Biochemist: The target is a coiled coil domain-containing protein from Gammaproteobacteria: MSKSRDQMVAAIKAQLDETNEMLDDLEKKASKASSDAQAKYEEQIAKLQKQSEEVQTKLTEMAKAGEESWRELLAEAEKMRDAFIHSINYFRSQL

The starting nanobody, numbered sequentially rather than by an antibody scheme, is: DVQLVESGGGLVQPGGSLRLSCAASESIFPRAMMAWYRQGPGEQRELVAVIYGEDGTNYADSVKGRFTISRDNAKNMVYLLMSNLRPEDTAVYYCNRFGEEPWGQGTQVTVSS

Backbone model:
């Protein structure tokens, strides 16, 4: 395994894990919201869960990729990670 | 720290099957990426299978269609069902949180006639 690829995968995974913990906390807070608000929050949480899975899929592709192709996947993974973090922070501001 | 202990390896004939188990010392985050890796003699450790989210799985091309990763979060277990084993599947198999240190002892799988 390439040490540079593995280091980049680990860095993105660490941010993903931290962001997923925030998502878990938001799920808990949303479950305590009024019944009128819960359906709206559940829809938003489902979208965030899908974004998390997309980052995880990309990380898996990077971990499998050869030396020439993983760097292209890195840029895509970073963009997806940033979008996920942004979406989490936006949702937090709505609560 | 969560400790991950691999088990279920052994000696098996070509074409045979084994199920590997990975026991976690405490509850693992339900959406955590969990993976099986393997390292053959003189080889680099390679990703074999990963499970993520609710149903997401991915496999190395060399094992696709023959291996199945699964988990039981209530029991803090991850499994690797290996079917139609080949001599080239001989390796130490490691269960891991997608590349996080430290690595466990692993469990040896030997496929030989």
């Amino acid at each position: 395994m390439s040490k540079s690829r593995d280091q980049m995968v680990a860095a993105i995974k660490a941010q993903l894990d931290e962001t997923n913990e925030m998502l878990d906390d938001l799920e808990k807070k949303a479950s305590k919201a009024s019944s009128d608000a819960q359906a709206k929050y559940e829809e938003q949480i489902a979208k965030l869960q899908k974004q998390s899975e997309e980052v995880q899929t990309k990380l898996t592709e990077m971990a499998k990729a050869g030396e020439e192709s993983w760097r292209e996947l890195l840029a895509e993974a970073e963009k997806m990670r940033d979008a996920f973090i942004h979406s989490i922070n936006y949702f937090r501001s709505q609560l | 720290d969560v400790q991950l202990v691999e088990s279920g390896g052994g000696l098996v004939q070509p074409g045979g099957s084994l199920r590997l188990s990975c026991a976690a010392s405490e509850s693992i985050f339900p959406r955590a990426m969990m993976a099986w890796y393997r390292q053959g003699p003189g080889e680099q450790r390679e990703l074999v299978a990963v499970i993520y989210g609710e149903d997401g799985t991915n496999y190395a091309d060399s094992v696709k269609g023959r291996f199945t990763i699964s988990r039981d979060n209530a029991k803090n277990m991850v499994y690797l069902l290996m079917s139609n084993l080949r001599p080239e599947d001989t390796a130490v198999y490691y269960c891991n949180r997608f590349g996080e240190e430290p690595w466990g002892q692993g469990t040896q799988v030997t496929v030989s006639s």

Structural biologist: Every structure and effect on binding here comes from computation, not experiment.

Biochemist: The first step is Y to K at position 59 in CDR2, where the backbone hydrogen-bonds to target K64. Is the target predicted to be held more firmly?

Structural biologist: No, about as firmly, so the baseline stays. The bond survives, as expected for one made by the backbone. The binder's own K64 no longer sits near target K64, with no evident benefit.

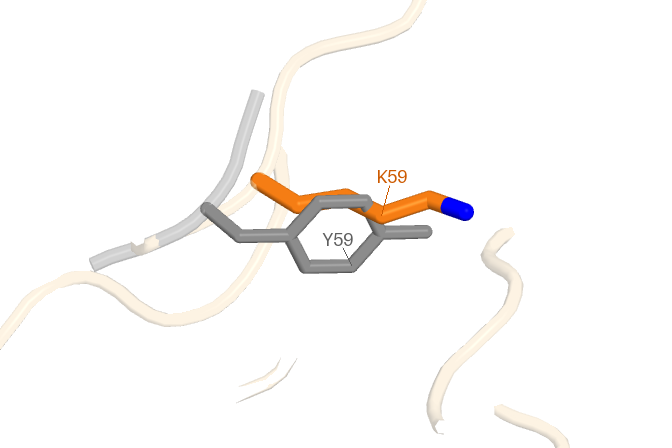
Y to K at position 59, with the old side chain gray and the new orange; target residues, blue in close-ups, are too distant to appear. Throughout, dashed lines are the polar contacts of just the one model drawn; the text follows the consensus of the predictions, so the two can differ.

Biochemist: Next, Y to V at position 59 comes with F to Y at position 98 in CDR3. Y59 bonds to target K64, and F98 rests against target K13, L59 and A63. How would you categorise the pair?

Structural biologist: As strongly affinity-reducing in the prediction, with no reliable binding arrangement. An added hydroxyl may suit that largely nonpolar patch poorly, but the valine could also contribute.

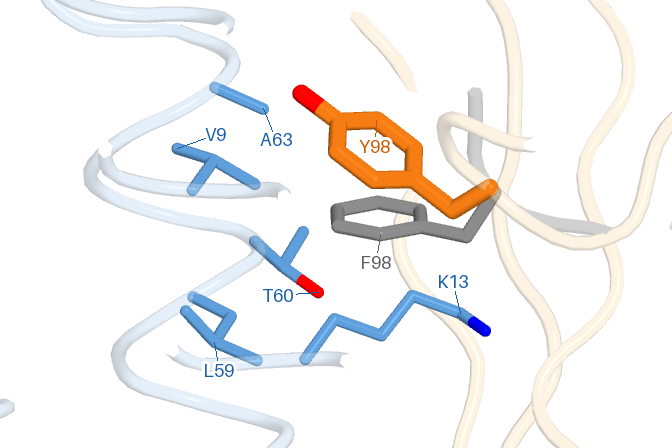
F to Y at position 98, overlaid on the earlier pose beside target V9, K13, L59, T60 and A63.

Biochemist: Take F to S at position 29 in CDR1 and G to A at position 99 in CDR3. F29 lies against target N20, while G99 has no stable contact. Do they reduce binding?

Structural biologist: No, predicted binding increases, and both enter the baseline. S29 grazes target D24, and A99 brushes target V9 and A10. Binder R31 gains a hydrogen bond to target Q49, while binder M33 and L47 meet target K13 and K64, respectively. The binder may settle more closely, though neither change can be credited alone.

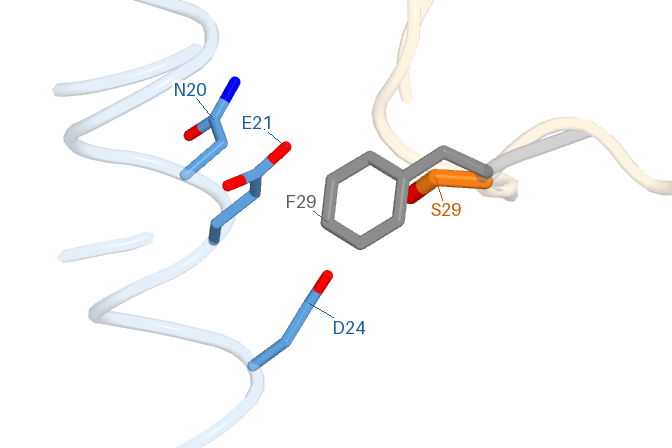
F to S at position 29, with target N20, E21 and D24.

Biochemist: E100 in CDR3 forms a salt bridge with target K13 but sits near the like-charged target D17. Is E to D at position 100 expected to increase affinity?

Structural biologist: No, little difference is expected, and glutamate stays. The shorter aspartate makes no lasting contact, and binder L47 leaves target K64. Losing an attraction and a repulsion together may roughly cancel out.

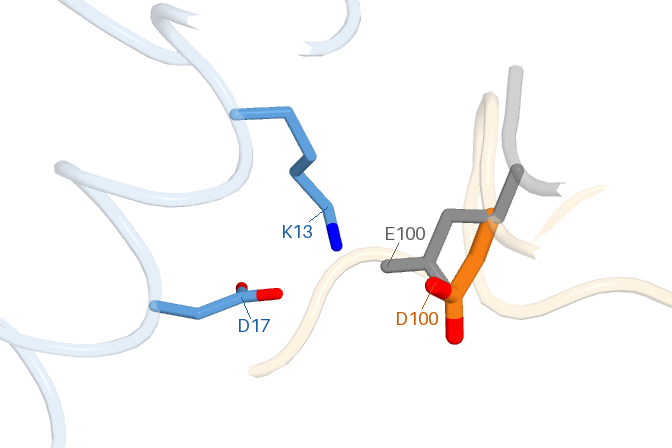
E to D at position 100, with target K13 and D17.

Biochemist: Binder F98 now nestles among target V9, K13, L59, T60 and A63. Does F to V at position 98 lose affinity?

Structural biologist: Yes, a great deal of predicted affinity is lost. Valine keeps only target K13, through packing and a backbone hydrogen bond, while binder R97 loses its bond to that residue. Gains at binder S29 and A99 don't compensate. Valine is probably too small to span the helical surfaces the ring reaches.

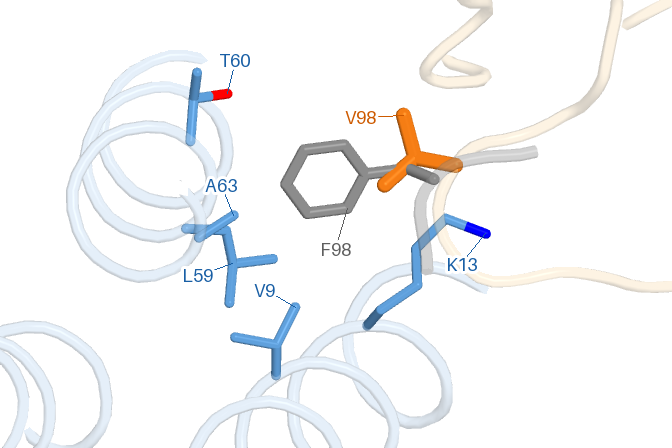
F to V at position 98, with target V9, K13, L59, T60 and A63.

Biochemist: Then R to K at position 97, whose backbone bonds to target K13, comes with F to A at position 98, in that same patch. Gain, loss or no change?

Structural biologist: A large predicted loss, with no dependable placement on the target. Given the valine result, I suspect the missing ring, although the lysine's effect isn't separated.

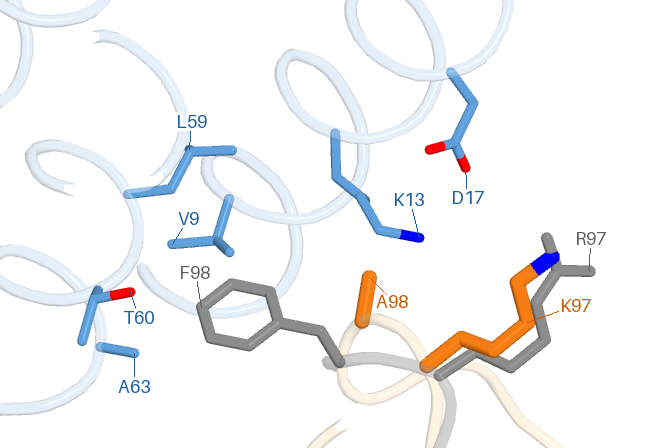
R to K at position 97 and F to A at position 98, overlaid on the earlier pose near target V9, K13, D17 and L59.

Biochemist: R31 in CDR1 forms salt bridges with target D24 and E27, touches N20 and L23, and hydrogen-bonds to Q49. I'm curious whether R to L at position 31, with F to R at position 98 in the patch around target L59, holds the target more firmly.

Structural biologist: No, less firmly in the model, and the pose shifts. R98 now pairs with target D24 and E27, while L31 lies against target A30 and E42. The acidic patch may be drawing in the new arginine in place of the old one.

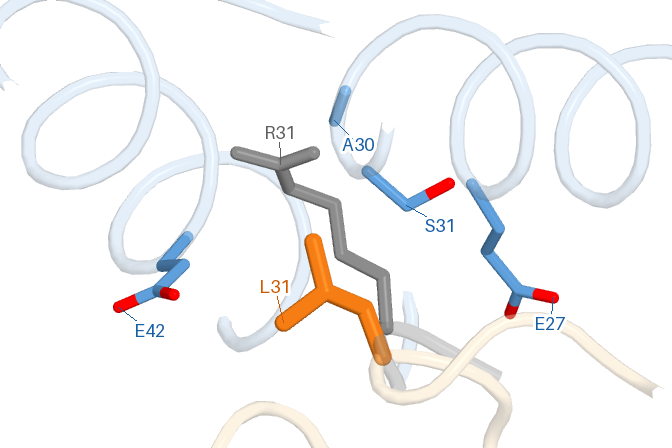
R to L at position 31, with the old binder overlaid on the new pose near target E27, A30, S31 and E42.

Biochemist: M34 in CDR1 has no consistent target contact. Is M to L at position 34 affinity-enhancing, affinity-reducing or affinity-neutral?

Structural biologist: Affinity-neutral, as computed, so it isn't kept. Leucine doesn't engage the target either, and one hydrophobic residue probably stands in for the other.

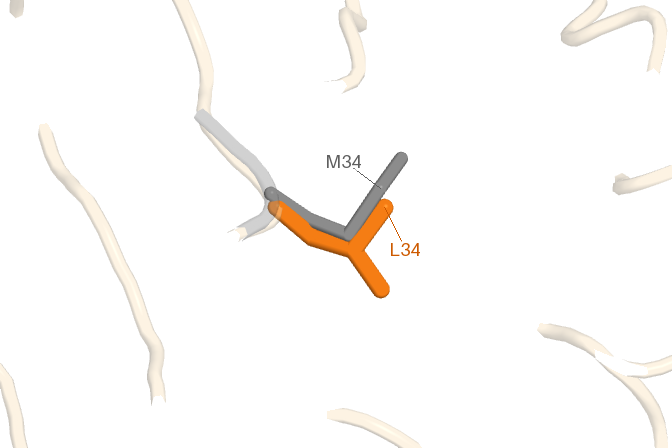
M to L at position 34, with no target residue near enough to show.

Biochemist: Does F to Q at position 98, replacing the ring that lies among target V9, K13, L59, T60 and A63, reduce binding?

Structural biologist: Yes, predicted binding falls sharply, and no convincing pose emerges. This change stands alone, so it suggests that a flexible polar amide cannot replace the broad nonpolar ring.

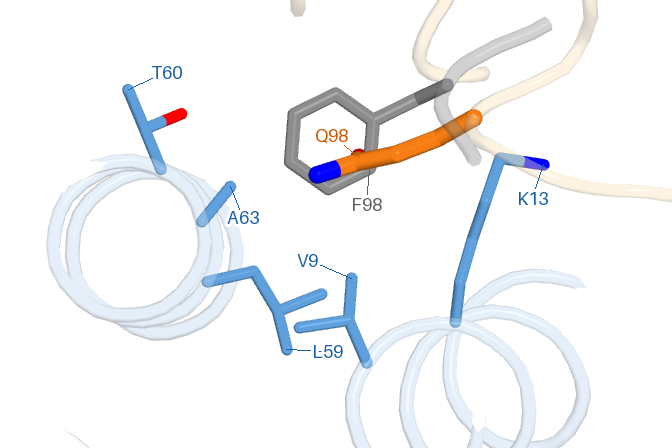
F to Q at position 98, with target V9, K13, L59, T60 and A63.

Biochemist: M to L at position 34 returns with E to D at position 54 in CDR2. M34 makes no regular contact, and E54 only skims target E53. Is an increase in affinity expected?

Structural biologist: No, it is expected to stay about level, and the baseline stands. Neither new residue holds a contact, so shortening this peripheral acid seems to matter little.

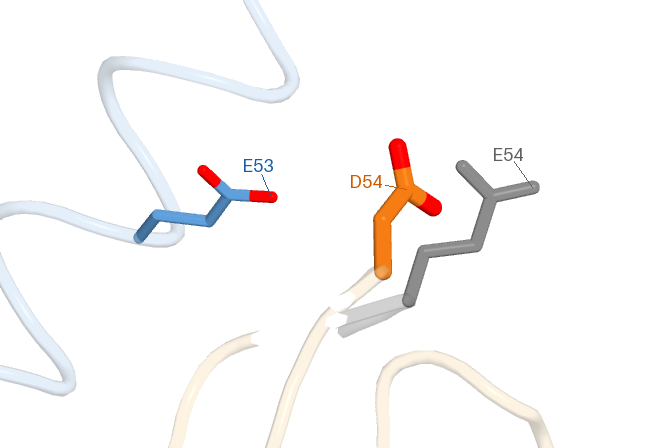
E to D at position 54, with target E53.

Biochemist: Now M to H at position 33 in CDR1, with Y to W at position 59. M33 leans on target K13, Q56 and L59, and Y59 has its backbone bond to target K64. Does this variant lose affinity?

Structural biologist: Yes, the predicted loss is large, and its placement is uncertain. Histidine may fit poorly where flexible, nonpolar methionine lies, but the bulky tryptophan could also be responsible.

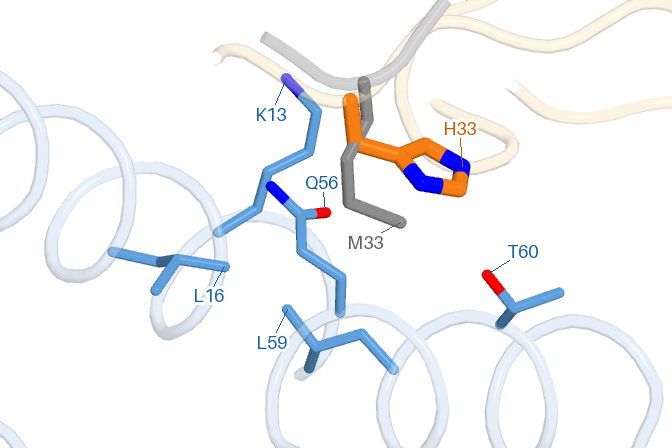
M to H at position 33, with target K13, L16, Q56, L59 and T60.

Biochemist: Binder S29 just reaches target D24. Gain, loss or no change from S to D at position 29?

Structural biologist: A predicted gain, and D29 joins the baseline. It sits near the like-charged target D24, so the local contact doesn't explain the result. Binder R31 lets go of target N20, L23 and Q49, while binder Y52 and N58 add contacts with target T60, and binder D61 forms a salt bridge with target K64. The binder may lean toward its CDR2 side.

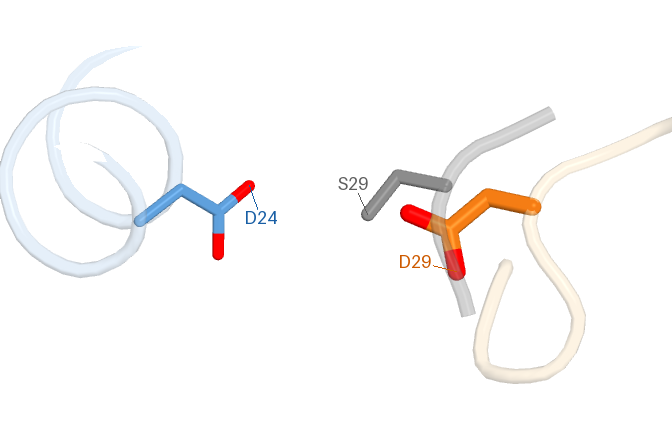
S to D at position 29, with target D24.

Biochemist: In CDR2, E54 lightly touches target E53, and G56 has no steady partner. Do E to H at position 54 and G to I at position 56 leave the target more firmly bound than the baseline does?

Structural biologist: Yes, more firmly by prediction, and both are carried forward. H54 hydrogen-bonds to target E53, including through backbone, while I56 and binder Y52 pack against it. Binder Q44 and R97 bond to target S2 and K13, respectively, though the previous step's new contacts disappear. Replacing an acid with a hydrogen-bond donor beside a glutamate plausibly helps, as may the added packing, but their shares are unknown.

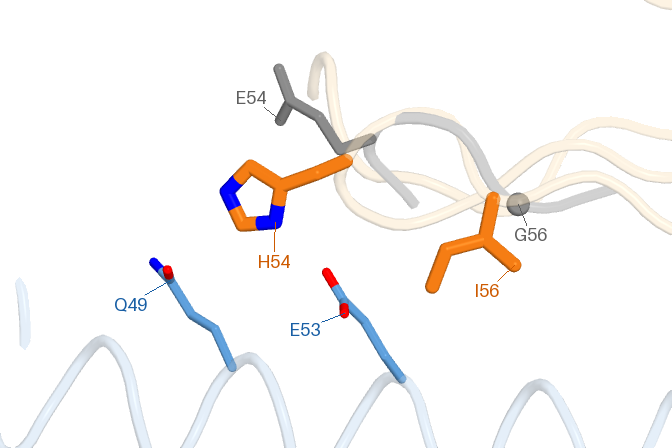
E to H at position 54 and G to I at position 56, with target Q49 and E53.

Biochemist: R31 now has just its salt bridge to target E27, and F98 still occupies the patch around target L59. How would you categorise R to S at position 31 with F to I at position 98?

Structural biologist: Strongly affinity-reducing in the model, with no trustworthy pose. That fits the idea that hydrophobicity alone cannot replace the ring, although removing the salt bridge may contribute.

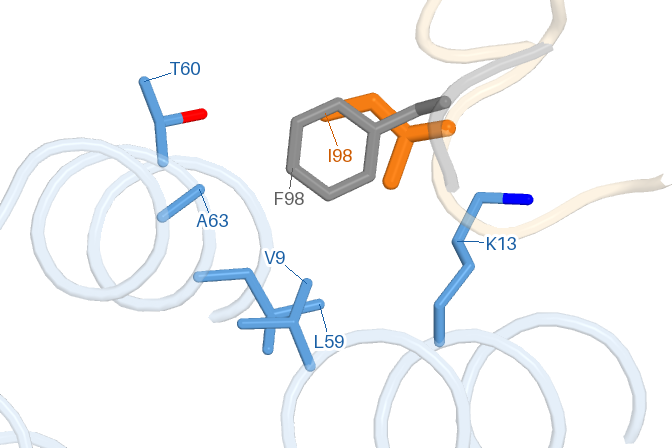
F to I at position 98, overlaid on the earlier pose beside target V9, K13, L59, T60 and A63.

Biochemist: Consider R to D at position 31, the partner of target E27, with Y to H at position 52 in CDR2. Y52 lies along target E53, Q56 and T57, hydrogen-bonding to T57. Do these reduce binding?

Structural biologist: Yes, predicted binding drops. D31 has no stable contact, H52 touches and bonds to only target Q56, and binder H54 and R97 lose backbone bonds. An acid probably suits the acidic patch poorly, and the smaller ring may cover less helix; either could account for it.

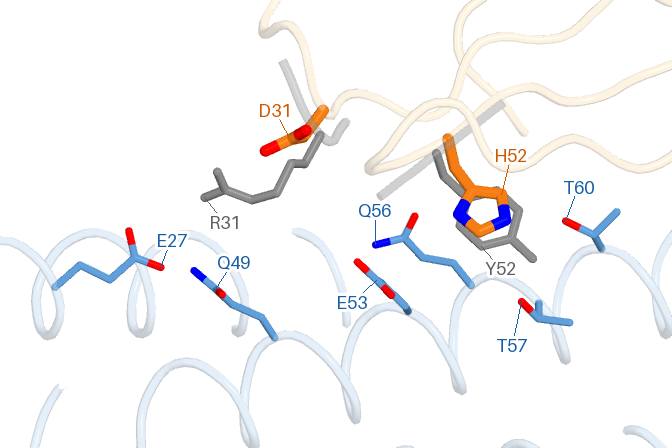
R to D at position 31 and Y to H at position 52, with target E27, E53, Q56 and T57.

Biochemist: V50 in CDR2 sits against target T60. Is V to Q at position 50 expected to increase affinity?

Structural biologist: No, a large decrease is expected, with no well-defined complex. A longer, polar side chain probably crowds a spot where compact valine fits against the threonine.

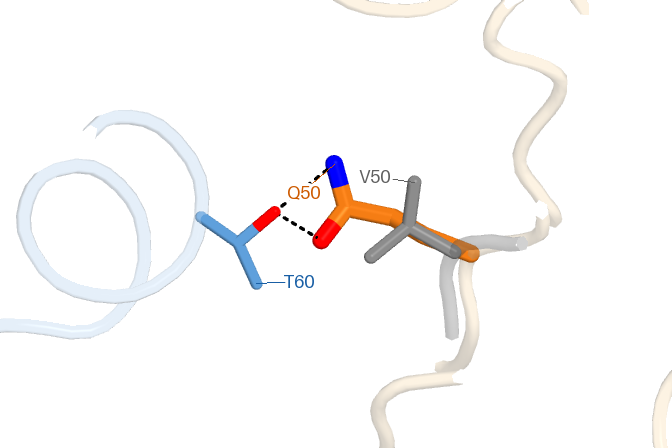
V to Q at position 50, with target T60.

Biochemist: Which design comes out best overall?

Structural biologist: The one carrying D29, H54, I56 and A99. It is predicted to bind far better than the starting nanobody, with a confidently modelled interface: DVQLVESGGGLVQPGGSLRLSCAASESIDPRAMMAWYRQGPGEQRELVAVIYGHDITNYADSVKGRFTISRDNAKNMVYLLMSNLRPEDTAVYYCNRFAEEPWGQGTQVTVSS

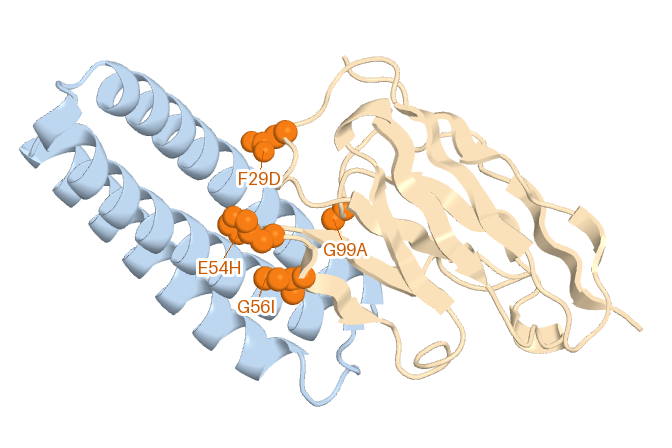
The final complex, with the target pale blue, the binder pale orange and side chains that differ from the start as orange spheres.

Biochemist: So what does this target want from a binder?

Structural biologist: The predictions favor a nonpolar centre laid across its helices: phenylalanine at binder position 98 against target V9, K13, L59, T60 and A63, and compact valine at 50 against target T60. Single changes support both. Flexible M33 and aromatic Y52 in the binder extend that surface, though their evidence comes from paired changes.

Around the edge, they favor arginine at 31 facing target E27, and a hydrogen-bond donor at 54 together with a hydrophobic residue at 56 beside target E53. Aspartate is preferred to serine at 29 for unclear reasons, and alanine at 99 comes from a favorable pair. Binder positions 34, 59 and 100 each tolerate a substitution without gain. The predictions argue against a smaller or more polar residue at 98, a longer polar one at 50 and, more tentatively, removing the positive charge at 31.